The starting design is a nanobody that sits against the strands of a DUF1425 domain-containing protein from Granulicella, touching it mainly through CDR2 and CDR3. All structures and outcomes here are computed, not measured.

Target: MNRMRLLAGAGVVMVLAGVSGCRSPYVQADVKNASGATVNLVEVDYPSASFGVQSLAPGAEFHYRFKILGEGETQILWTDAAEKQHTVKGPSLHEGLQGPLMVTITGATATWETQLH

Starting nanobody: QVQLQESGGGLVQAGGSLRLSCAASGSTFSINVMGWYRQAPGKEREFVAGIDSGGVTFYADSVKGRFTISRDNDTVYLQMNSLKPEDTAVYYCAAGSGSGSDYPDDYDYWGQGTQVTVSS

Residues are numbered sequentially along each chain, not by an antibody scheme. In CDR2, Thr57 and Tyr59 pair backbones with target Gly52 and Ser50, while Val56 and Phe58 rest on hydrophobic side chains. Framework Asp61 hydrogen-bonds to target Ser48 and Ala49, and framework Lys64 forms salt bridges with target Glu43 and Asp45. CDR3 meets target Tyr26, Tyr64, Arg65 and Lys67.

## V56I, S99T and S101R

Consider V56I, S99T and S101R: predicted affinity falls far below that of the starting design. Ile56 keeps valine's contacts with target Val53 and Phe62, but Thr99 loses hold of target Arg65, and the binder's Asp102 loses its backbone bond to target Tyr64. Arg101 only grazes Arg65, where like charges may be unwelcome.

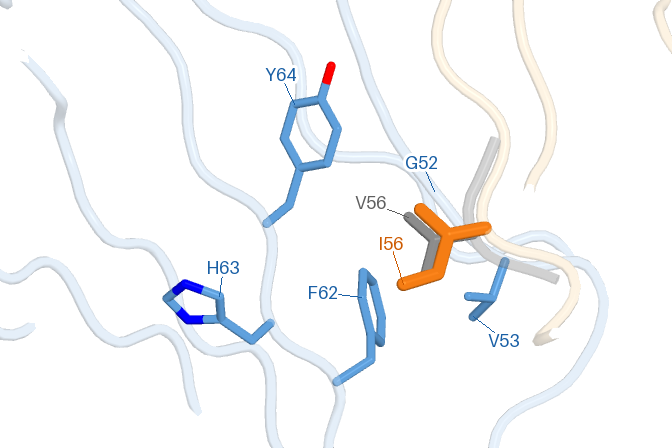
V56I near target Val53 and Phe62, with the old side chain in gray, the new one in orange and target residues in blue. Dashes in these pictures mark polar contacts in a single prediction; some don't hold up in repeat predictions, and the text doesn't count them.

## D102E and Y109W

The D102E, Y109W candidate is predicted to bind more strongly than the start. Where Asp102 bonded through its backbone to target Tyr64, the longer glutamate hydrogen-bonds to target Tyr46, a natural partner for a carboxylate. Position 109 has no lasting target contact either way, so its share is unclear. Both substitutions carry forward.

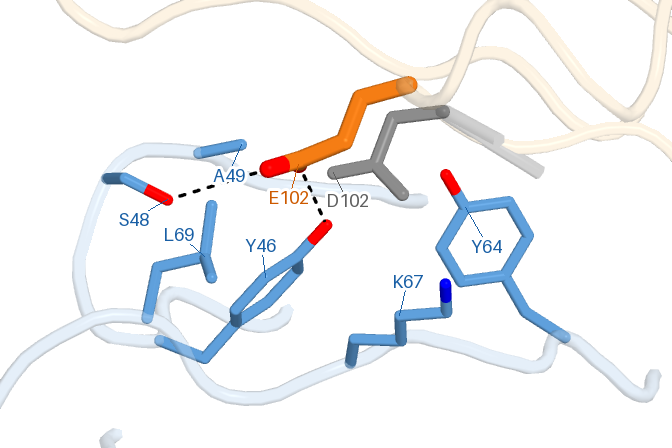
D102E among target Tyr46, Tyr64 and Lys67.

## Y59W and D106E

With Y59W and D106E, predicted binding moves upward from the best design so far. Trp59 keeps the backbone pairing with target Ser50 and adds contact with target Glu43, Ser50 and Phe51, plausibly because its larger ring covers more surface. Glu106 preserves the salt bridge to target Arg65, and the binder settles slightly differently. Both are kept.

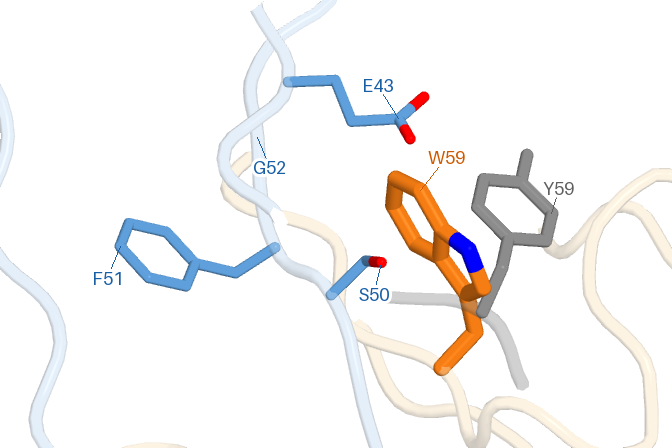
Y59W beside target Glu43, Ser50 and Phe51.

## V56F and D105G

In the V56F, D105G candidate, modelled recognition of the target is much poorer. No reliable placement emerges, so there are no new contacts to read. Phenylalanine may crowd valine's spot against target Val53 and Phe62, or glycine may loosen CDR3, although Asp105 had no regular target contact.

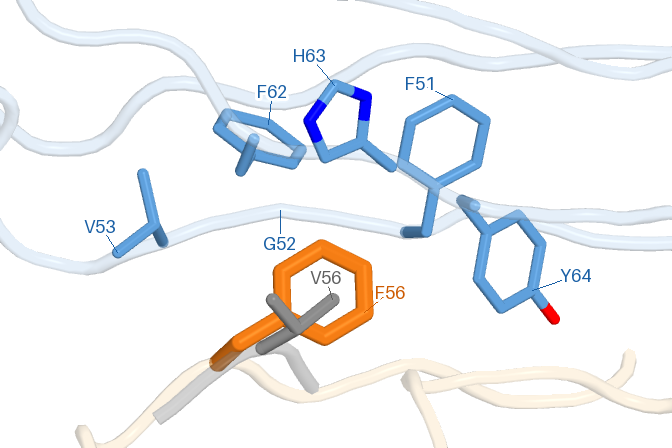
V56F near target Val53 and Phe62.

## T57Y and Y103H

Predicted affinity following T57Y and Y103H turns out about unchanged. The binder repositions, with Tyr57 still paired to target Gly52 and now also reaching target Val53 and Gln54. His103 stays against target Tyr26 and Lys67 but lacks tyrosine's hydrogen bond to the Lys67 backbone. Gains and losses may cancel, and neither substitution is kept.

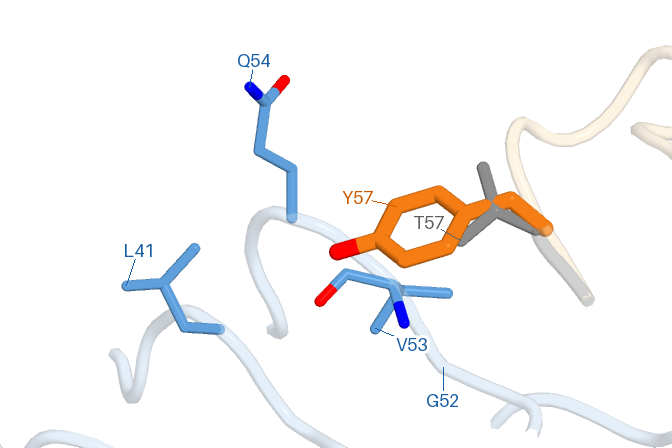
T57Y alongside target Gly52, Val53 and Gln54.

## W59Y and E102P

With W59Y and E102P, binding is expected to decrease sharply. Tyr59 retains only the backbone pairing with target Ser50, and proline cannot replace glutamate's hydrogen bond to target Tyr46. In the altered placement the binder's Tyr103 reaches target Phe66, apparently too little to compensate.

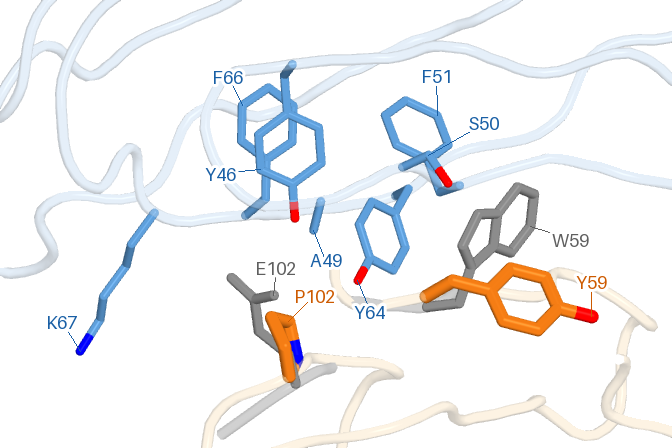
W59Y and E102P with target Tyr46, Ser50, Phe51 and Tyr64.

## W59D, E102W and D105L

Consider W59D, E102W and D105L: predicted affinity is greatly lowered. The model cannot place this candidate with confidence, so any explanation is tentative. Asp59 would put a negative charge near target Glu43, and Trp102 replaces the carboxylate that bonded to target Tyr46 with a bulky ring.

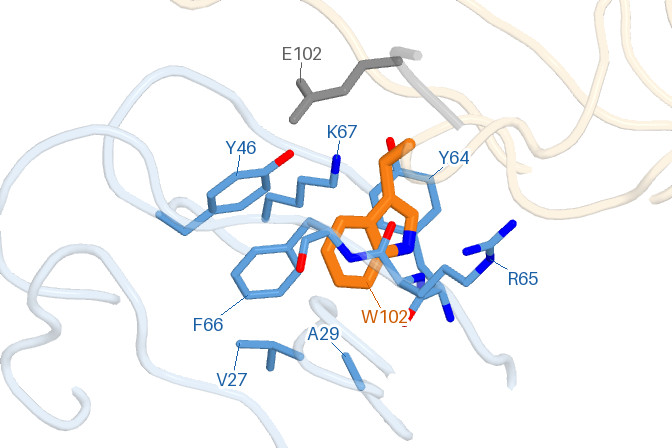
E102W, laid onto the earlier design's pose, near target Tyr46, Tyr64 and Phe66.

## F58V and W59N

The F58V, W59N candidate is a weaker binder in the prediction. Val58 touches target Tyr64 but no longer Phe51, and Asn59 keeps only the backbone pairing with target Ser50. As the binder moves, its Glu102 gains a backbone bond to target Tyr64 and its Tyr103 meets target Phe66, but the loss of CDR2 surface seems to matter more.

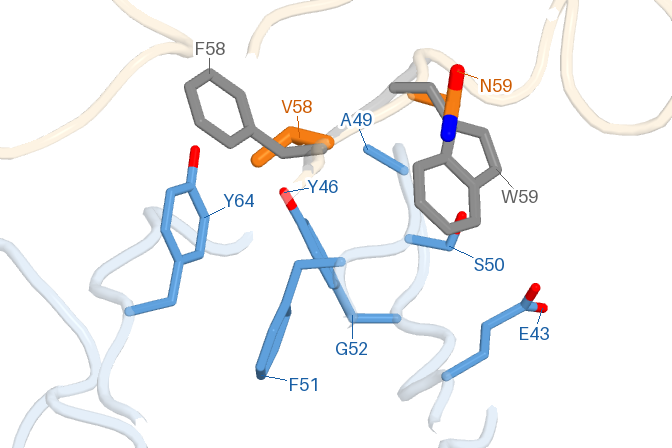
F58V and W59N facing target Glu43, Ser50, Phe51 and Tyr64.

## T57L, W59Y and E102P

For T57L, W59Y and E102P, predicted binding heads steeply downward. Leu57 keeps the backbone pairing with target Gly52 and trades threonine's extra hydrogen bond for contact with target Gln54. The binder shifts, and this does not rescue the other two substitutions, which again give up tryptophan's broad contact and the bond to target Tyr46.

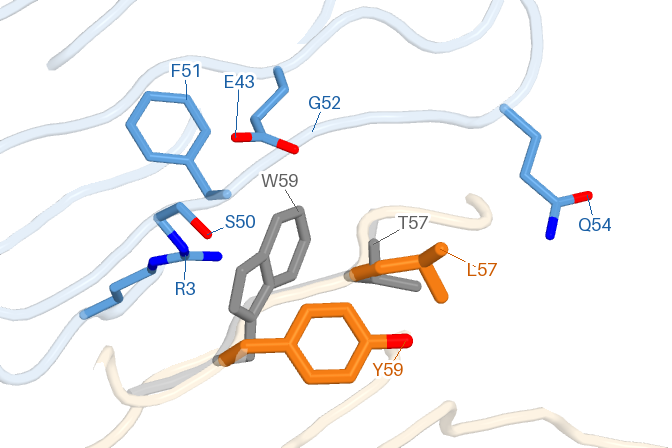
T57L and W59Y along target Ser50, Phe51, Gly52 and Gln54.

## F58Y, S99F and G100L

With F58Y, S99F and G100L, modelled recognition is far poorer than in the best design so far. Tyr58 keeps phenylalanine's partners, target Phe51 and Tyr64, while Phe99 and Leu100 turn glancing contacts with target Arg65 and Tyr64 into fuller ones. Those contacts do not explain the drop, though the binder's displacement could reflect crowding.

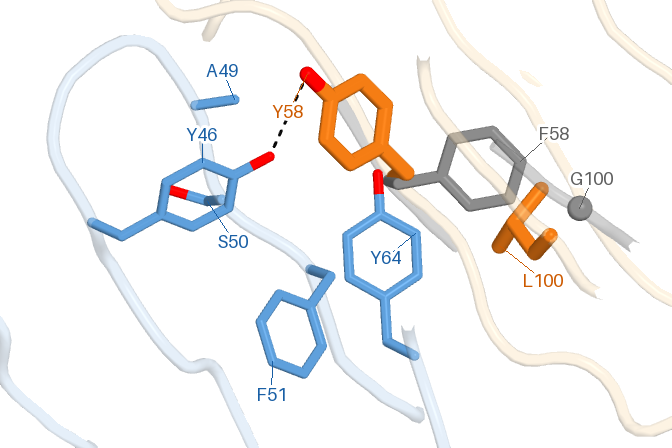
F58Y and G100L near target Phe51 and Tyr64.

## F58Y and D105Y

Computed affinity following F58Y and D105Y comes out lower. Tyr58 still lies against target Phe51 and Tyr64, and Tyr105 finds no steady partner. The likelier cost comes as the binder moves: Glu102 loses target Tyr46, and Tyr103 loses target Tyr26 and its bond to target Lys67, although the binder's Pro104 picks up Tyr26.

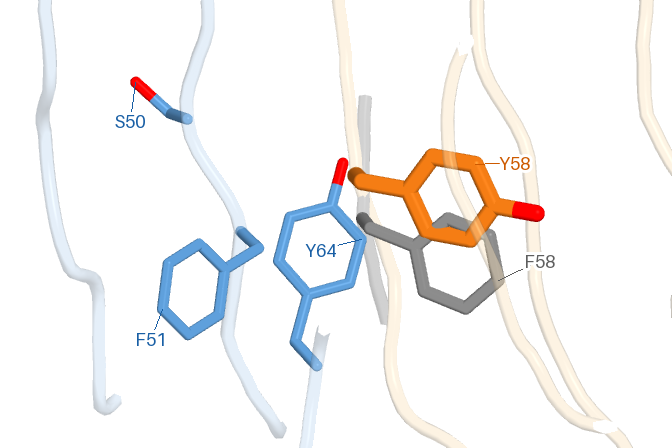
F58Y next to target Ser50, Phe51 and Tyr64.

## F58A, E102D and Y103A

With F58A, E102D and Y103A, binding is expected to increase. Ala58 still touches target Phe51 and Tyr64, and Ala103 keeps target Tyr26 while letting go of Lys67. The binder reseats, costing Thr57 its extra bond to target Gly52.

Asp102 now hydrogen-bonds to target Tyr46, Tyr64 and the Lys67 backbone, and rests against Phe66. The binder's Gly100 and Ser101 both bond to the backbone of target Arg65. Aspartate did less here in the starting design, so removing two rings may let CDR3 settle closer, though no substitution is tested alone. All three carry forward.

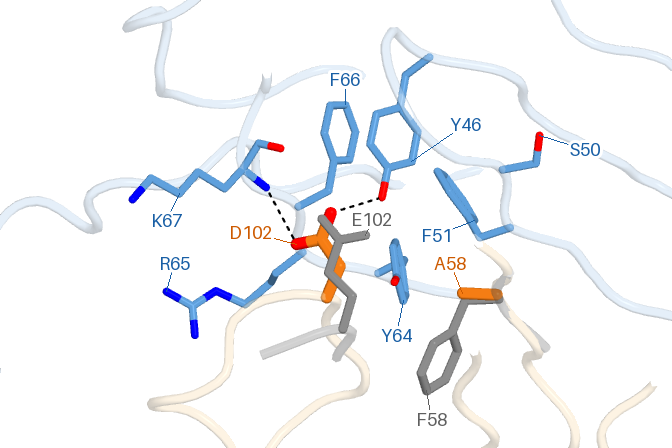
E102D and F58A with target Tyr46, Phe51, Tyr64, Arg65, Phe66 and Lys67.

## A58Y and D105F

Consider A58Y and D105F: predicted affinity is much reduced. Tyr58 finds no partners beyond alanine's, and Phe105 swaps the hydrogen bond that Asp105 now makes to target Tyr26 for nonpolar contact. The binder's Ser101 also loses target Arg65, suggesting that added bulk disturbs the fit of CDR3.

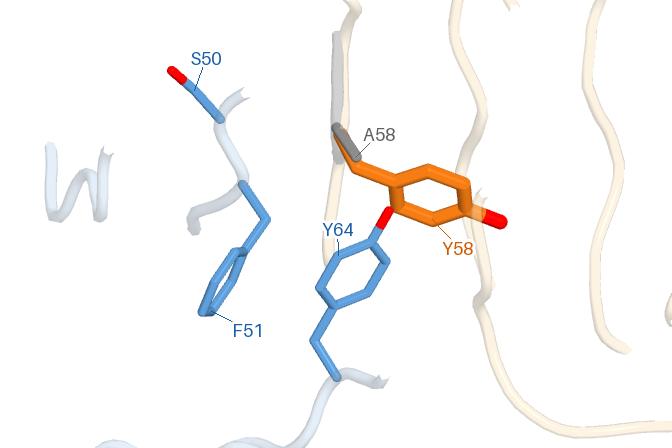
A58Y against target Phe51 and Tyr64.

## W59Y, S101R and D102P

The W59Y, S101R, D102P candidate is modelled as a weaker binder. Tyr59 again keeps only its backbone pairing, and Pro102 gives up all of aspartate's hydrogen bonds. In the changed placement, Arg101 leans on target Tyr64 and pairs backbones with target Arg65, while the binder's Gly100 loses that pairing. The dismantled polar network probably contributes.

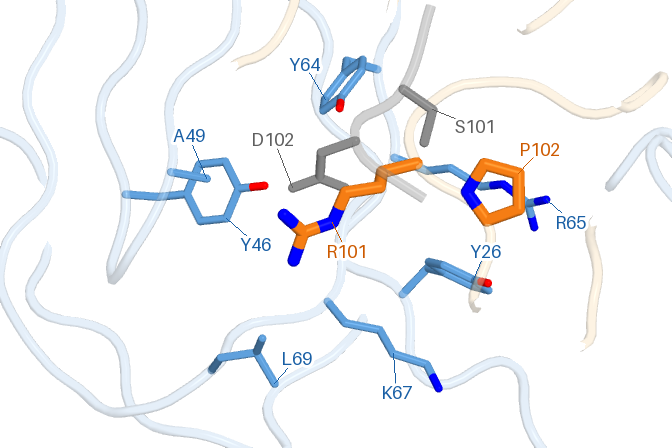
S101R and D102P near target Tyr46, Tyr64, Arg65 and Lys67.

## S99E and G100R

For S99E and G100R, the predicted direction is downward. Glu99 touches target Arg65 without forming a salt bridge. Arg100 keeps glycine's backbone pairing with that residue and adds contacts with target His63 and Tyr64. However, the binder's Ser101 loses its hold on Arg65, so the longer side chains may unsettle their neighbour.

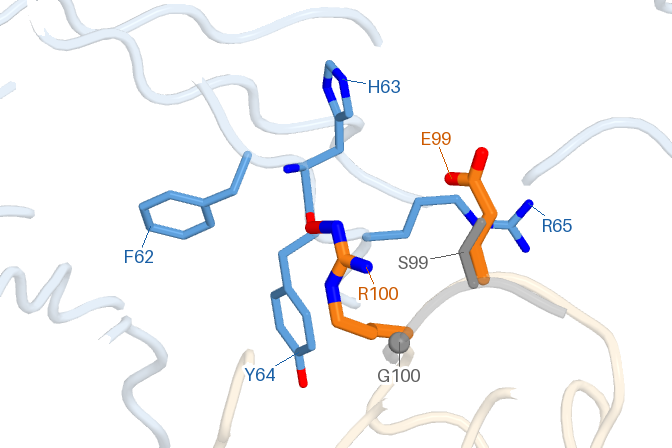
S99E and G100R beside target His63, Tyr64 and Arg65.

## G55Y and V56Y

With G55Y and V56Y, computed recognition is much poorer. Tyr55 loses glycine's faint contact with target Gly52 and Val53, and Tyr56 merely keeps valine's partners, target Val53 and Phe62. The binder's Asp105 gains contact with target Tyr26, but Gly100 loses its bond to target Arg65. Two rings may be too much for this stretch of CDR2.

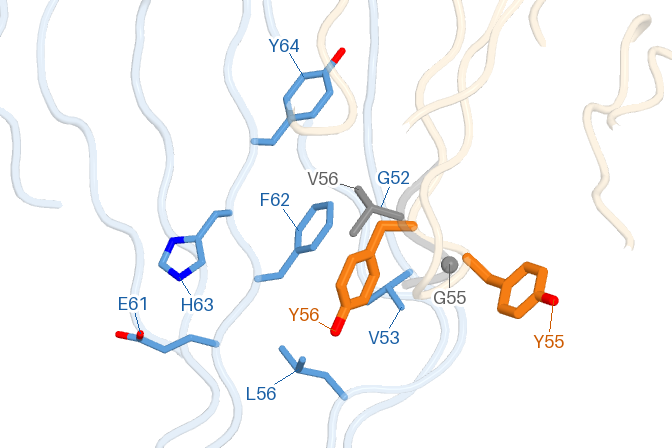
G55Y and V56Y near target Gly52, Val53 and Phe62.

## V56S and A58W

Predicted affinity following V56S and A58W turns out far lower. Small, polar Ser56 only brushes target Val53 and Phe62, which valine covered. Trp58 meets the same target Phe51 and Tyr64 as alanine, adding bulk without new partners. Either change could be responsible.

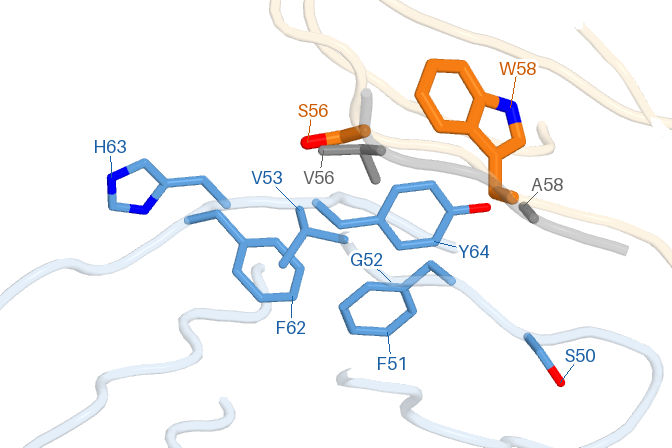
V56S and A58W facing target Phe51, Val53, Phe62 and Tyr64.

## What this target wants

The best design overall is the F58A, E102D, Y103A candidate. It differs from the start by F58A, Y59W, Y103A, D106E and Y109W, with position 102 back at aspartate. It is predicted to bind far better than the start, with a confidently modelled interface.

Final nanobody: QVQLQESGGGLVQAGGSLRLSCAASGSTFSINVMGWYRQAPGKEREFVAGIDSGGVTAWADSVKGRFTISRDNDTVYLQMNSLKPEDTAVYYCAAGSGSGSDAPDEYDWWGQGTQVTVSS

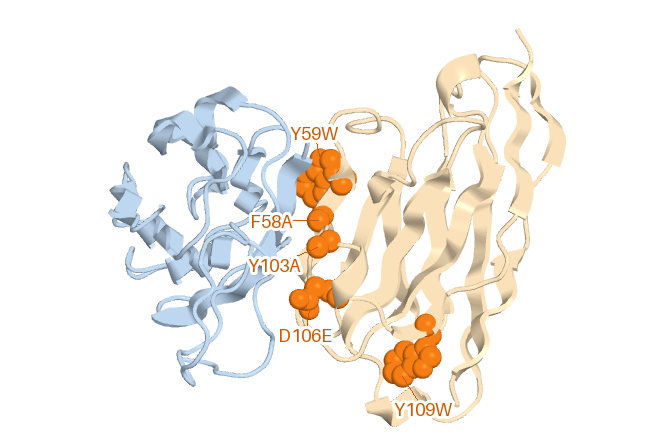
The final complex, with the target in pale blue, the binder in pale orange and side chains that differ from the start as orange spheres.

In CDR2, the predictions favor backbone pairing from positions 57 and 59 to target Gly52 and Ser50, with Val56 against target Val53 and Phe62, a small Ala58 against Phe51 and Tyr64, and a broad Trp59 over Glu43, Ser50 and Phe51. Framework Asp61 and Lys64 supply polar anchors, though neither was varied.

In CDR3, they favor small residues at 100 and 101 along the backbone of target Arg65, and an acid at 102 for target Tyr46, with aspartate best connected beside Ala58 and Ala103. Ala103 and Asp105 meet target Tyr26, and an acid at 106 pairs with Arg65.

Since substitutions always came in groups, the cautions are inferences. The predictions argue against replacing Val56 or Trp59, putting tyrosine or tryptophan at 58, enlarging positions 99 to 101, and removing the acid at 102.